# A helical minibinder against a KANL3/Tex30 hydrolase-like protein

The surface covered by the binder was mostly helical, with a patch of greasy side chains bordered by polar and charged ones. It belongs to a KANL3/Tex30 alpha/beta hydrolase-like domain-containing protein from Erysipelotrichaceae. All structures here were computed, and every effect on binding came from a calculation, with no experiment behind it.

Target sequence: MKKAAVLFPGIGYTNDRPLLYYAGKLARKEGYDLLKVQYSQDPKSVKGSPEKMQDTLKECLHQASIQLEENNLAQYDRLLFISKSIGSFIAIQAATMTSACVDQILYTPFPQALDLFKDNQELIGRCIAFNGTNDSWIDVNEIETAAKKADIDLHLIQDGNHSLETGNLETDLDNLKKIMMTTKTFIEDLK

Starting binder, 64 residues: MSRRRTPLELLILHRLYKYMGLVDEFFDEYGDQVEEQLEEIIRKYPEPGREIARAYREYLRRRR

The two are predicted to dock like this:
């Protein structure tokens, strides 16, 4: 069985940041080939502008699609998409296009990404999501509602921002450990 | 007018536009690329590829 994990970063949250860095290591330990999507877009230009956010998403989608096509995902029997923020939108949509089983780990997805997941006829795969209760980009009530409608296992990080951090180092390290242990169990159970 | 899109990108954009109720606008902008790449799209993504092919034929019927 050939299997791959694909990292989809967010705006300003790169593959080297803790959530994606450690999730990638966990996937490799479980026998997944690791593929990393990278964007050349400067995410700072989207702050406070819905139009610039749309343009950035289209550009990220373009760049991700080229990289996914180049890596010939059809060679794999199983896929695991691990994504952050707007990367989750791209990951969910790409997953609905493949015939392979695609499991998903979603770090701080937007409610709109979950709504589109529910509304499309997608391949059956397991999904887990993590969101902060103090995220300035994502209303906690909206993401809870979207996850419930989509029957997605959502884990809330108390006082977590868009990086799932609170600004208190001890708390952030404790939360990161809990997030990564939950992620580890999810990956191990995909067998 | 648009820069060349990949098969996967065209499929995702089609679904986005469809979600917004803008399927005709999608084909107005990307229909030539869909037609040019249709064999590759279906080969790489059979089920979504057949779906976009059907949608494109319906669009042509409505517009011609």
């Amino acid at each position: 069985m050939k299997k791959a994990a694909v990292l989809f970063p967010g705006i300003g949250y790169t593959n080297d940041r803790p959530l994606l860095y450690y999730a990638g290591k966990l996937a490799r330990k479980e026998g997944y080939d690791l593929l990393k999507v990278q964007y050349s877009q400067d995410p700072k230009s989207v702050k406070g502008s819905p139009e610039k956010m749309q343009d950035t998403l289209k550009e990220c989608l373009h760049q991700a699609s080229i990289q996914l096509e180049e890596n010939n995902l059809a060679q794999y029997d199983r896929l695991l998409f691990i994504s952050k923020s707007i990367g989750s939108f791209i990951a969910i949509q790409a997953a609905t296009m493949t015939s392979a089983c695609v499991d998903q780990i979603l770090y701080t997805p937007f409610p709109q990404a979950l709504d589109l997941f529910k509304d499309n006829q997608e391949l059956i795969g397991r999904c887990i999501a993590f969101n902060g209760t103090n995220d300035s980009w994502i209303d906690v009530n909206e993401i809870e509602t979207a996850a419930k409608k989509a029957d997605i296992d959502l884990h809330l990080i108390q006082d977590g921002n868009h990086s799932l951090e609170t600004g208190n180092l001890e708390t952030d390290l404790d939360n990161l450990k809990k997030i990564m242990m939950t992620t580890k169990t999810f990956i191990e159970d995909l067998k | 007018m648009s820069r060349r899109r990949t098969p996967l990108e065209l499929l995702i954009l089609h679904r986005l536009y469809k979600y917004m109720g803008l399927v005709d606008e999608f084909f107005d902008e990307y229909g030539d690329q869909v037609e040019e790449q249709l064999e590759e799209i279906i080969r790489k993504y059979p089920e979504p590829g057949r779906e976009i092919a059907r949608a494109y034929r319906e669009y042509l019927r409505r517009r011609r």

The binder's first helix lay across target L61, F89, A94 and M97. Its N-terminal loop reached target E59, H62 and S65, while residues around the turn between its second and third helices met target E69 and M97. A script chose the mutations, and each variant was built on the running best and compared with it.

## 1. L11M and L13F

The variant with L11M and L13F, both in the first helix, ranked worse. Methionine still rested against target M97, and phenylalanine kept target L61 while also reaching K58. However, binder I12 lost target A94, and binder Y19 lost target L116. The new side chains may have nudged the helix out of its fit.

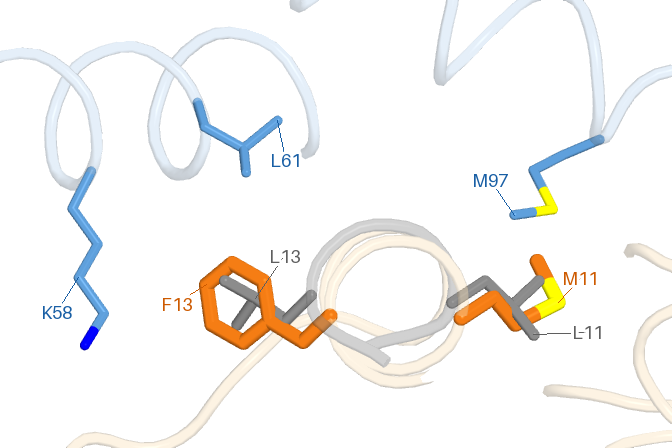
L11M and L13F beside target K58, L61 and M97, with old side chains in gray, new ones in orange and target residues in blue. Here and below, any dashes link polar atoms that lie close in one sampled model; only those that persist from model to model count as bonds in the text.

## 2. T6N and E9K

Together, T6N and E9K had a strongly negative predicted effect. Binder T6, in the opening loop, had hydrogen-bonded to target S65 and touched I66. Binder E9 had lain against target L61 and hydrogen-bonded to H62. The variant could not be placed reliably. Lysine cannot accept a hydrogen bond as glutamate does, which offers one explanation, but the mutations were not separated.

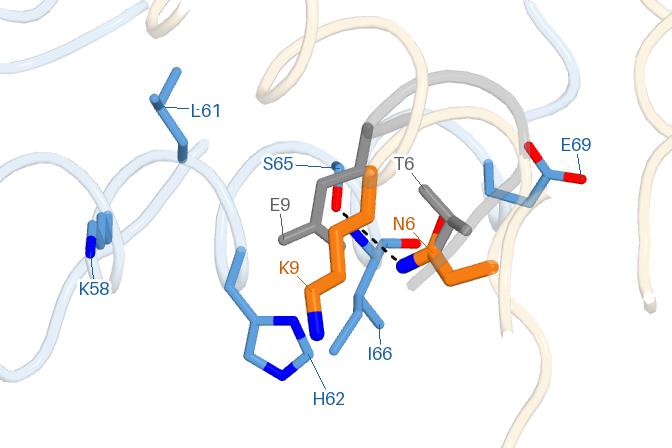
T6N and E9K near target L61, H62, S65 and I66.

## 3. R3V, P7E and I12V

Combining R3V, P7E and I12V ranked far worse. Binder R3 had formed a salt bridge with target E59, P7 had sat against target E69, and I12 had nestled among target L61, Q93, A94 and M97. No dependable binding geometry remained. Losing a charge pair, placing an acid beside an acid and shortening a central side chain could each have contributed.

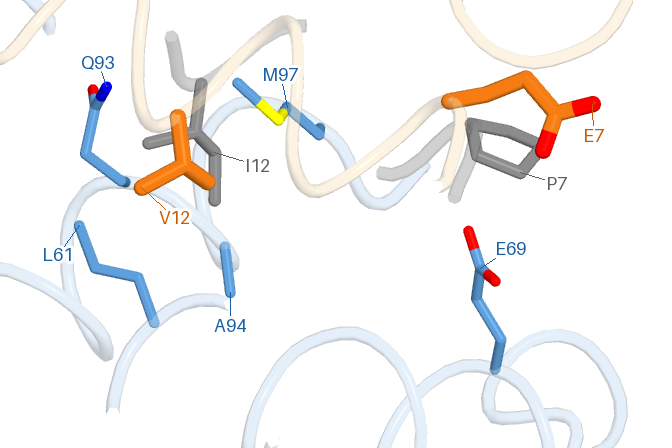
P7E and I12V with target L61, E69, Q93, A94 and M97.

## 4. R15N

On its own, R15N ranked far worse. From the first helix, the arginine had stretched along target M97 and hydrogen-bonded to T96 and N120. With asparagine, the binder's placement became uncertain. Asparagine can also form hydrogen bonds, but it probably lacked the length to reach those partners while covering the methionine.

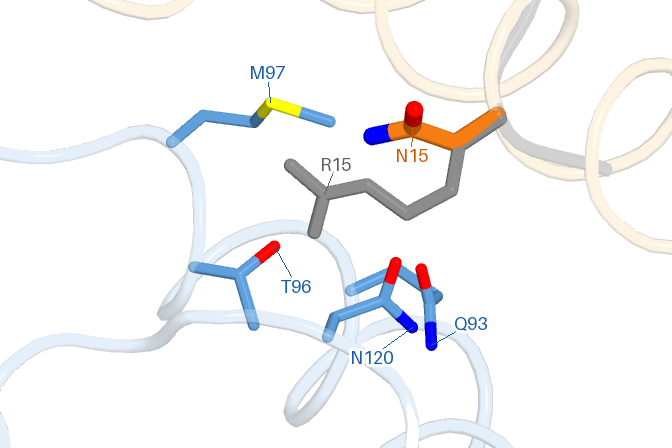
R15N, overlaid on the earlier design's pose, with target Q93, T96, M97 and N120.

## 5. R4L and L11V

The predicted effect of R4L with L11V was strongly negative. Binder R4, in the loop, had only grazed target H62, whereas L11 had leaned on target M97. The model found no convincing arrangement for the variant. Valine is shorter and less comfortable in a helix than leucine, making it a plausible culprit, although R4L could not be excluded.

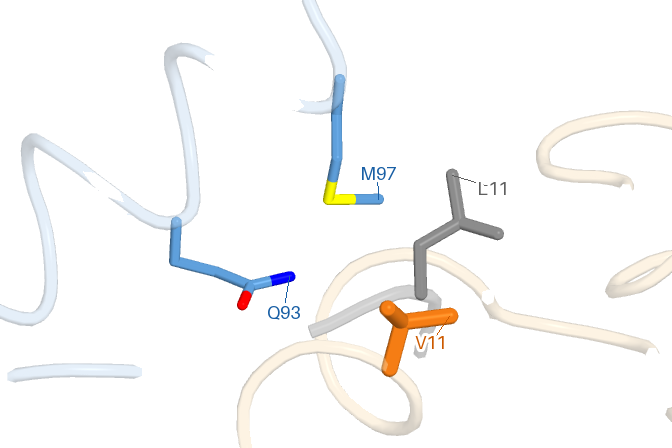
L11V next to target Q93 and M97.

## 6. Y45V

The single mutation Y45V ranked far worse. This tyrosine, in the loop after the second helix, had hydrogen-bonded to target E69 and lain against M97. Without it, the complex was no longer predicted with confidence. Valine has neither the hydroxyl nor the broad ring, so it presumably could not span these polar and greasy parts of the site.

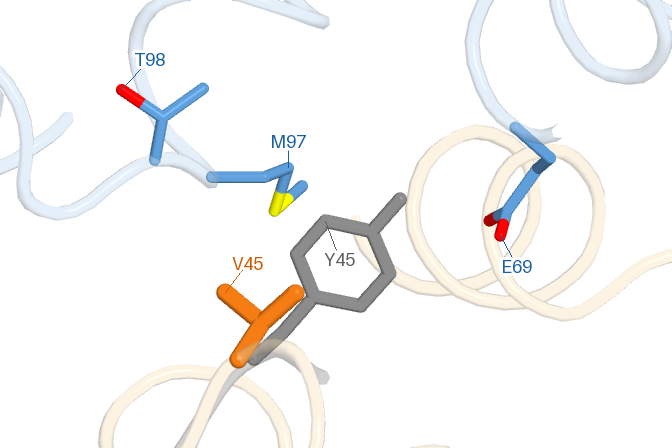
Y45V, superimposed on the earlier design's pose, with target E69, M97 and T98.

## 7. Y19R, P46K and P48A

Y19R, P46K and P48A had a negative predicted effect. Binder position 19 traded its contact with target L116 for a salt bridge to D119. Position 46 made no lasting contact before or after, and alanine at 48 only brushed target M97, which proline had pressed against. Binder I12 also lost target A94, and R15 lost its hydrogen bond to target N120. The new charge pair apparently did not make up for these losses.

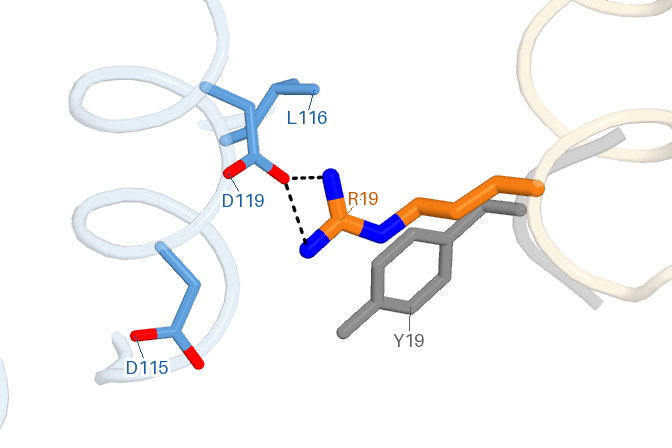
Y19R with target D115, L116 and D119.

## 8. P7F

With P7F, the design ranked worse. Proline, at the start of the first helix, had fitted against target E69, but the larger phenylalanine hardly met it. Binder T6 also lost its hydrogen bond to target S65. Proline's compact, rigid ring may have shaped this junction of loop and helix better than an aromatic group could.

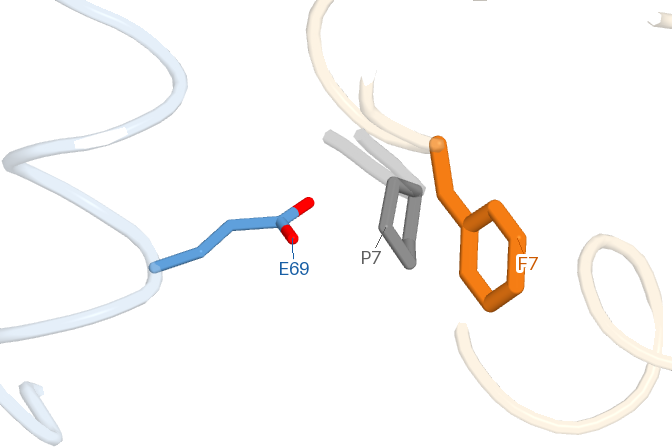
P7F beside target E69.

## 9. R3S and I12E

The pair R3S and I12E ranked far worse, and no trustworthy complex emerged. Serine could not reproduce binder R3's salt bridge with target E59. Glutamate introduced a charge where binder I12 had been surrounded by target L61, Q93, A94 and M97. Burying an acid there would probably be costly, though neither mutation was tested alone.

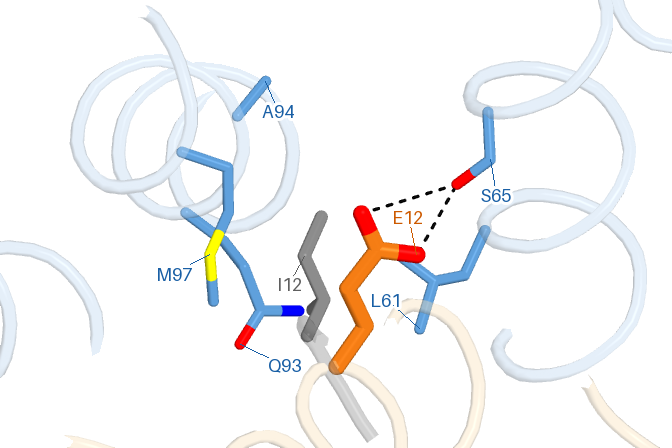
I12E among target L61, S65, Q93, A94 and M97.

## 10. L16I and Y56M

The predicted effect of L16I with Y56M was positive, and this variant became the running best. Isoleucine kept the first helix's hydrophobic contact with target F89. Binder position 56, in the third helix, did not engage the target with either side chain. Elsewhere, binder R3 gained a hydrogen bond to target H62, while T6 lost its bond to target S65. A subtle change in seating may have helped, but neither mutation could be credited individually.

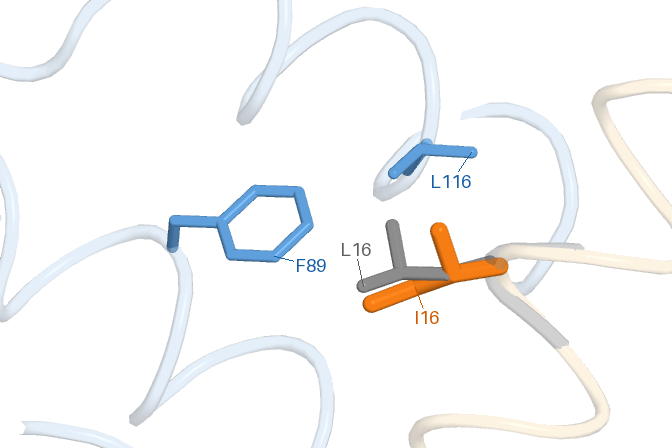
L16I near target F89 and L116.

## 11. R3H, R5K and L11R

Introducing R3H, R5K and L11R had a strongly negative predicted effect. Binder R3 had engaged target E59 and H62, R5 had skimmed H62, and L11 had covered part of target M97. The variant had no well-defined position on the target. Histidine is a short, mostly neutral substitute in a salt bridge, and arginine brought charge to a greasy contact, so either might have been responsible.

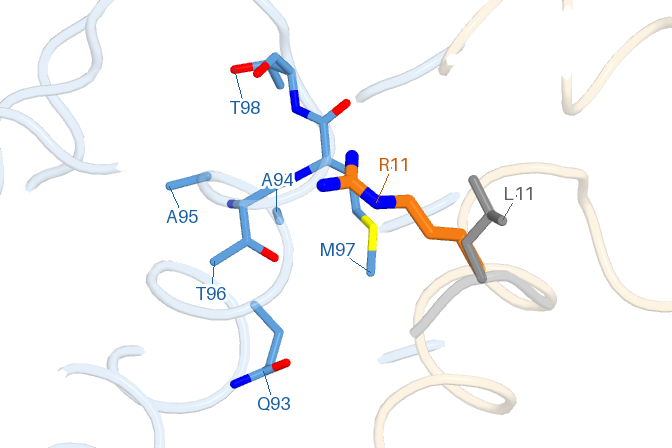
L11R, laid over the earlier design's pose, with target Q93, A94, T96 and M97.

## 12. R3N, P7E and E9M

The variant carrying R3N, P7E and E9M ranked far worse, with its docking left unresolved. Asparagine removed the charge that had paired with target E59, and methionine removed the carboxylate that had bonded to target H62. Glutamate replaced a proline that now only lightly touched target E69, possibly adding repulsion. The separate costs remained unknown.

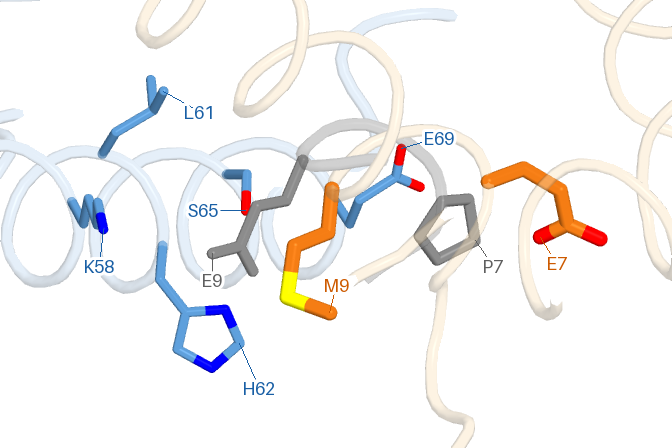
P7E and E9M with target L61, H62, S65 and E69.

## 13. L8E, R15E and Y45R

L8E, R15E and Y45R together ranked far worse. Binder L8 had been tucked against target S65, L68, E69 and M97. Binder R15 had hydrogen-bonded to target T96 and N120, and Y45 to target E69, with both also touching M97. No credible pose survived. Changing the charge of so many side chains around that methionine probably disrupted the hydrophobic center of the interface.

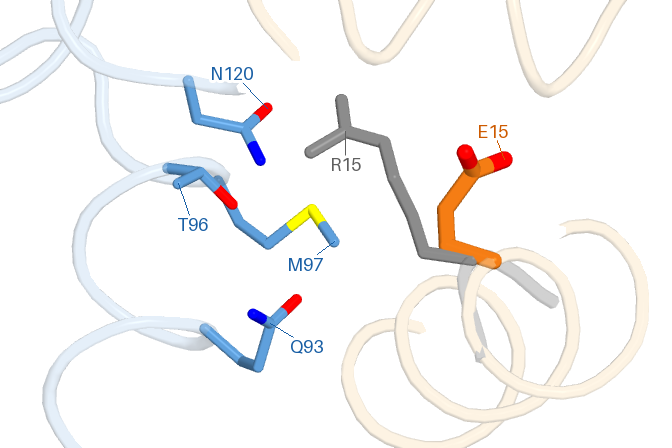
R15E, overlaid on the earlier design's pose, with target Q93, T96, M97 and N120.

## 14. I12V, V34L and P48A

For I12V, V34L and P48A, the predicted effect was negative. Valine at binder position 12 retained target L61 and Q93 but lost A94 and M97, and alanine at 48 scarcely reached target M97. Position 34, in the second helix, stayed out of the interface. Binder T6 regained its hydrogen bond to target S65, but that apparently did not offset the looser hydrophobic fit.

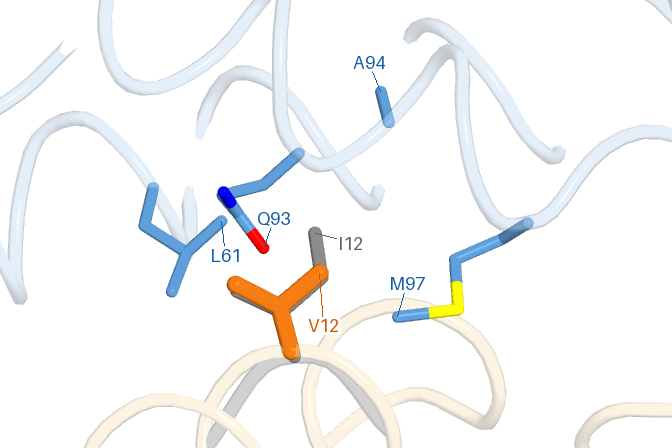
I12V among target L61, Q93, A94 and M97.

## 15. L8F

By itself, L8F ranked far worse. Leucine had fitted among target S65, L68, E69 and M97, with a backbone hydrogen bond to E69. With phenylalanine, the model could not settle on a binding mode. Both residues are hydrophobic, so shape was the likely problem, with the rigid ring too bulky for this space.

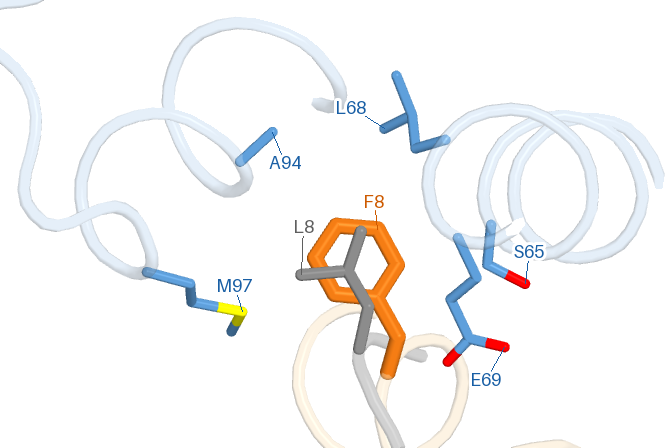
L8F with target S65, L68, E69, A94 and M97.

## 16. L38I, E47G and R50E

The combination of L38I, E47G and R50E ranked better and was carried forward as the running best. These positions, in the second helix, the following loop and the third helix, had no persistent target contacts before or after. Nevertheless, binder P48 moved from target M97 to L123, R15 exchanged its hydrogen bond with target N120 for one with Q93, and T6 bonded to target S65 again. The effect was presumably indirect, perhaps through a reshaped loop, and could not be assigned to one mutation.

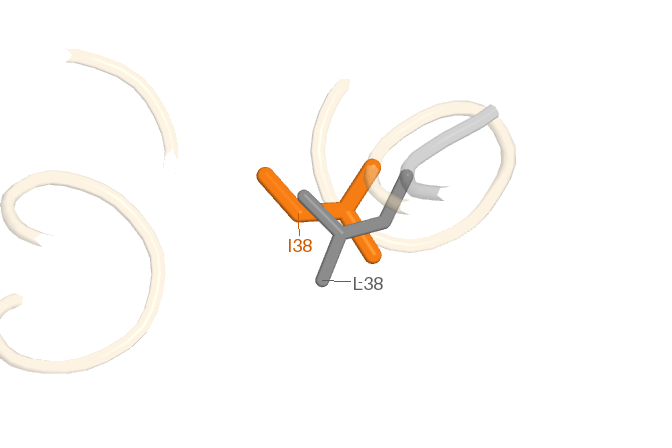
L38I, with no target residue close enough to be drawn.

## 17. R15D

R15D had a strongly negative predicted effect. Aspartate still touched target M97 but lost the arginine's hydrogen bonds to Q93 and T96. Binder R3 also lost its hydrogen bond to target H62, and Y19 left target L116. Together with the asparagine and glutamate variants, this suggested that the position needed a long hydrogen-bond donor.

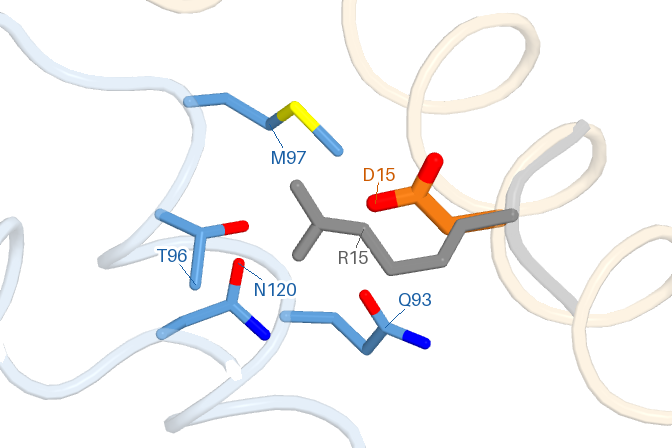
R15D with target Q93, T96, M97 and N120.

## 18. R5Q

With R5Q, the design ranked better and became the running best. Arginine and glutamine alike made only glancing contact with target H62 from the opening loop. Binder Y45 lost some close contact with target E69, although their hydrogen bond remained. These contacts did not explain the improvement.

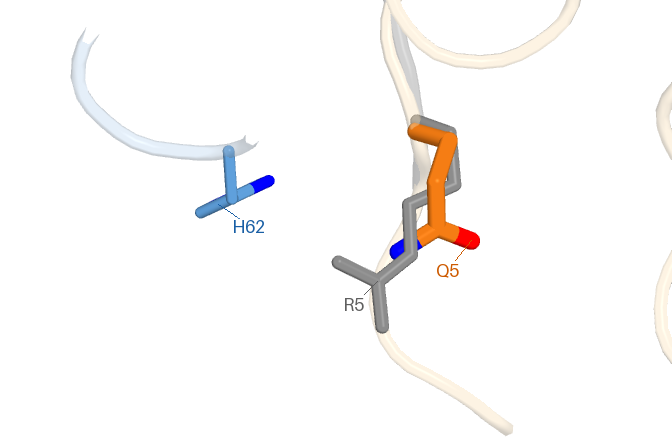
R5Q beside target H62.

## What the predictions favor

The best design overall carried R5Q, L16I, L38I, E47G, R50E and Y56M. It ranked far better than the start, and its interface was predicted with confidence.

Final binder: MSRRQTPLELLILHRIYKYMGLVDEFFDEYGDQVEEQIEEIIRKYPGPGEEIARAMREYLRRRR

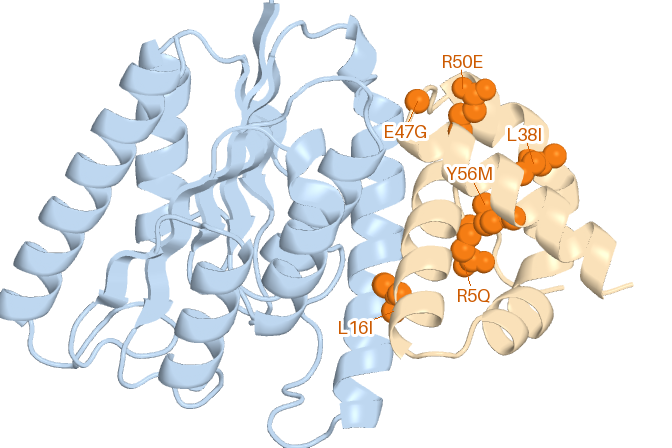
The final complex, with the target in pale blue, the binder in pale orange and side chains that differ from the start as orange spheres.

The predictions favored closely fitted aliphatic side chains along the binder's first helix: leucine at 8 beside target L68 and M97, isoleucine at 12 between target L61 and M97, and isoleucine or leucine at 16 against target F89. Binder L11, L13 and Y19 extended that surface, and in the final model I52 also touched target M97.

Around this core, the strongest evidence supported arginine at binder position 15, reaching target Q93 and T96, and tyrosine at 45, spanning target E69 and M97. Proline was preferred at 7. Binder R3 against target E59 and E9 against target H62 also appeared worth keeping, although they were only changed alongside other residues. Binder K44's salt bridge with target E69 went untested.

The gains came with conservative or peripheral mutations. The predictions argued against aromatic bulk at binder positions 7 and 8, shorter side chains at 12, 15 and 45, and new charges in the hydrophobic patch around target M97.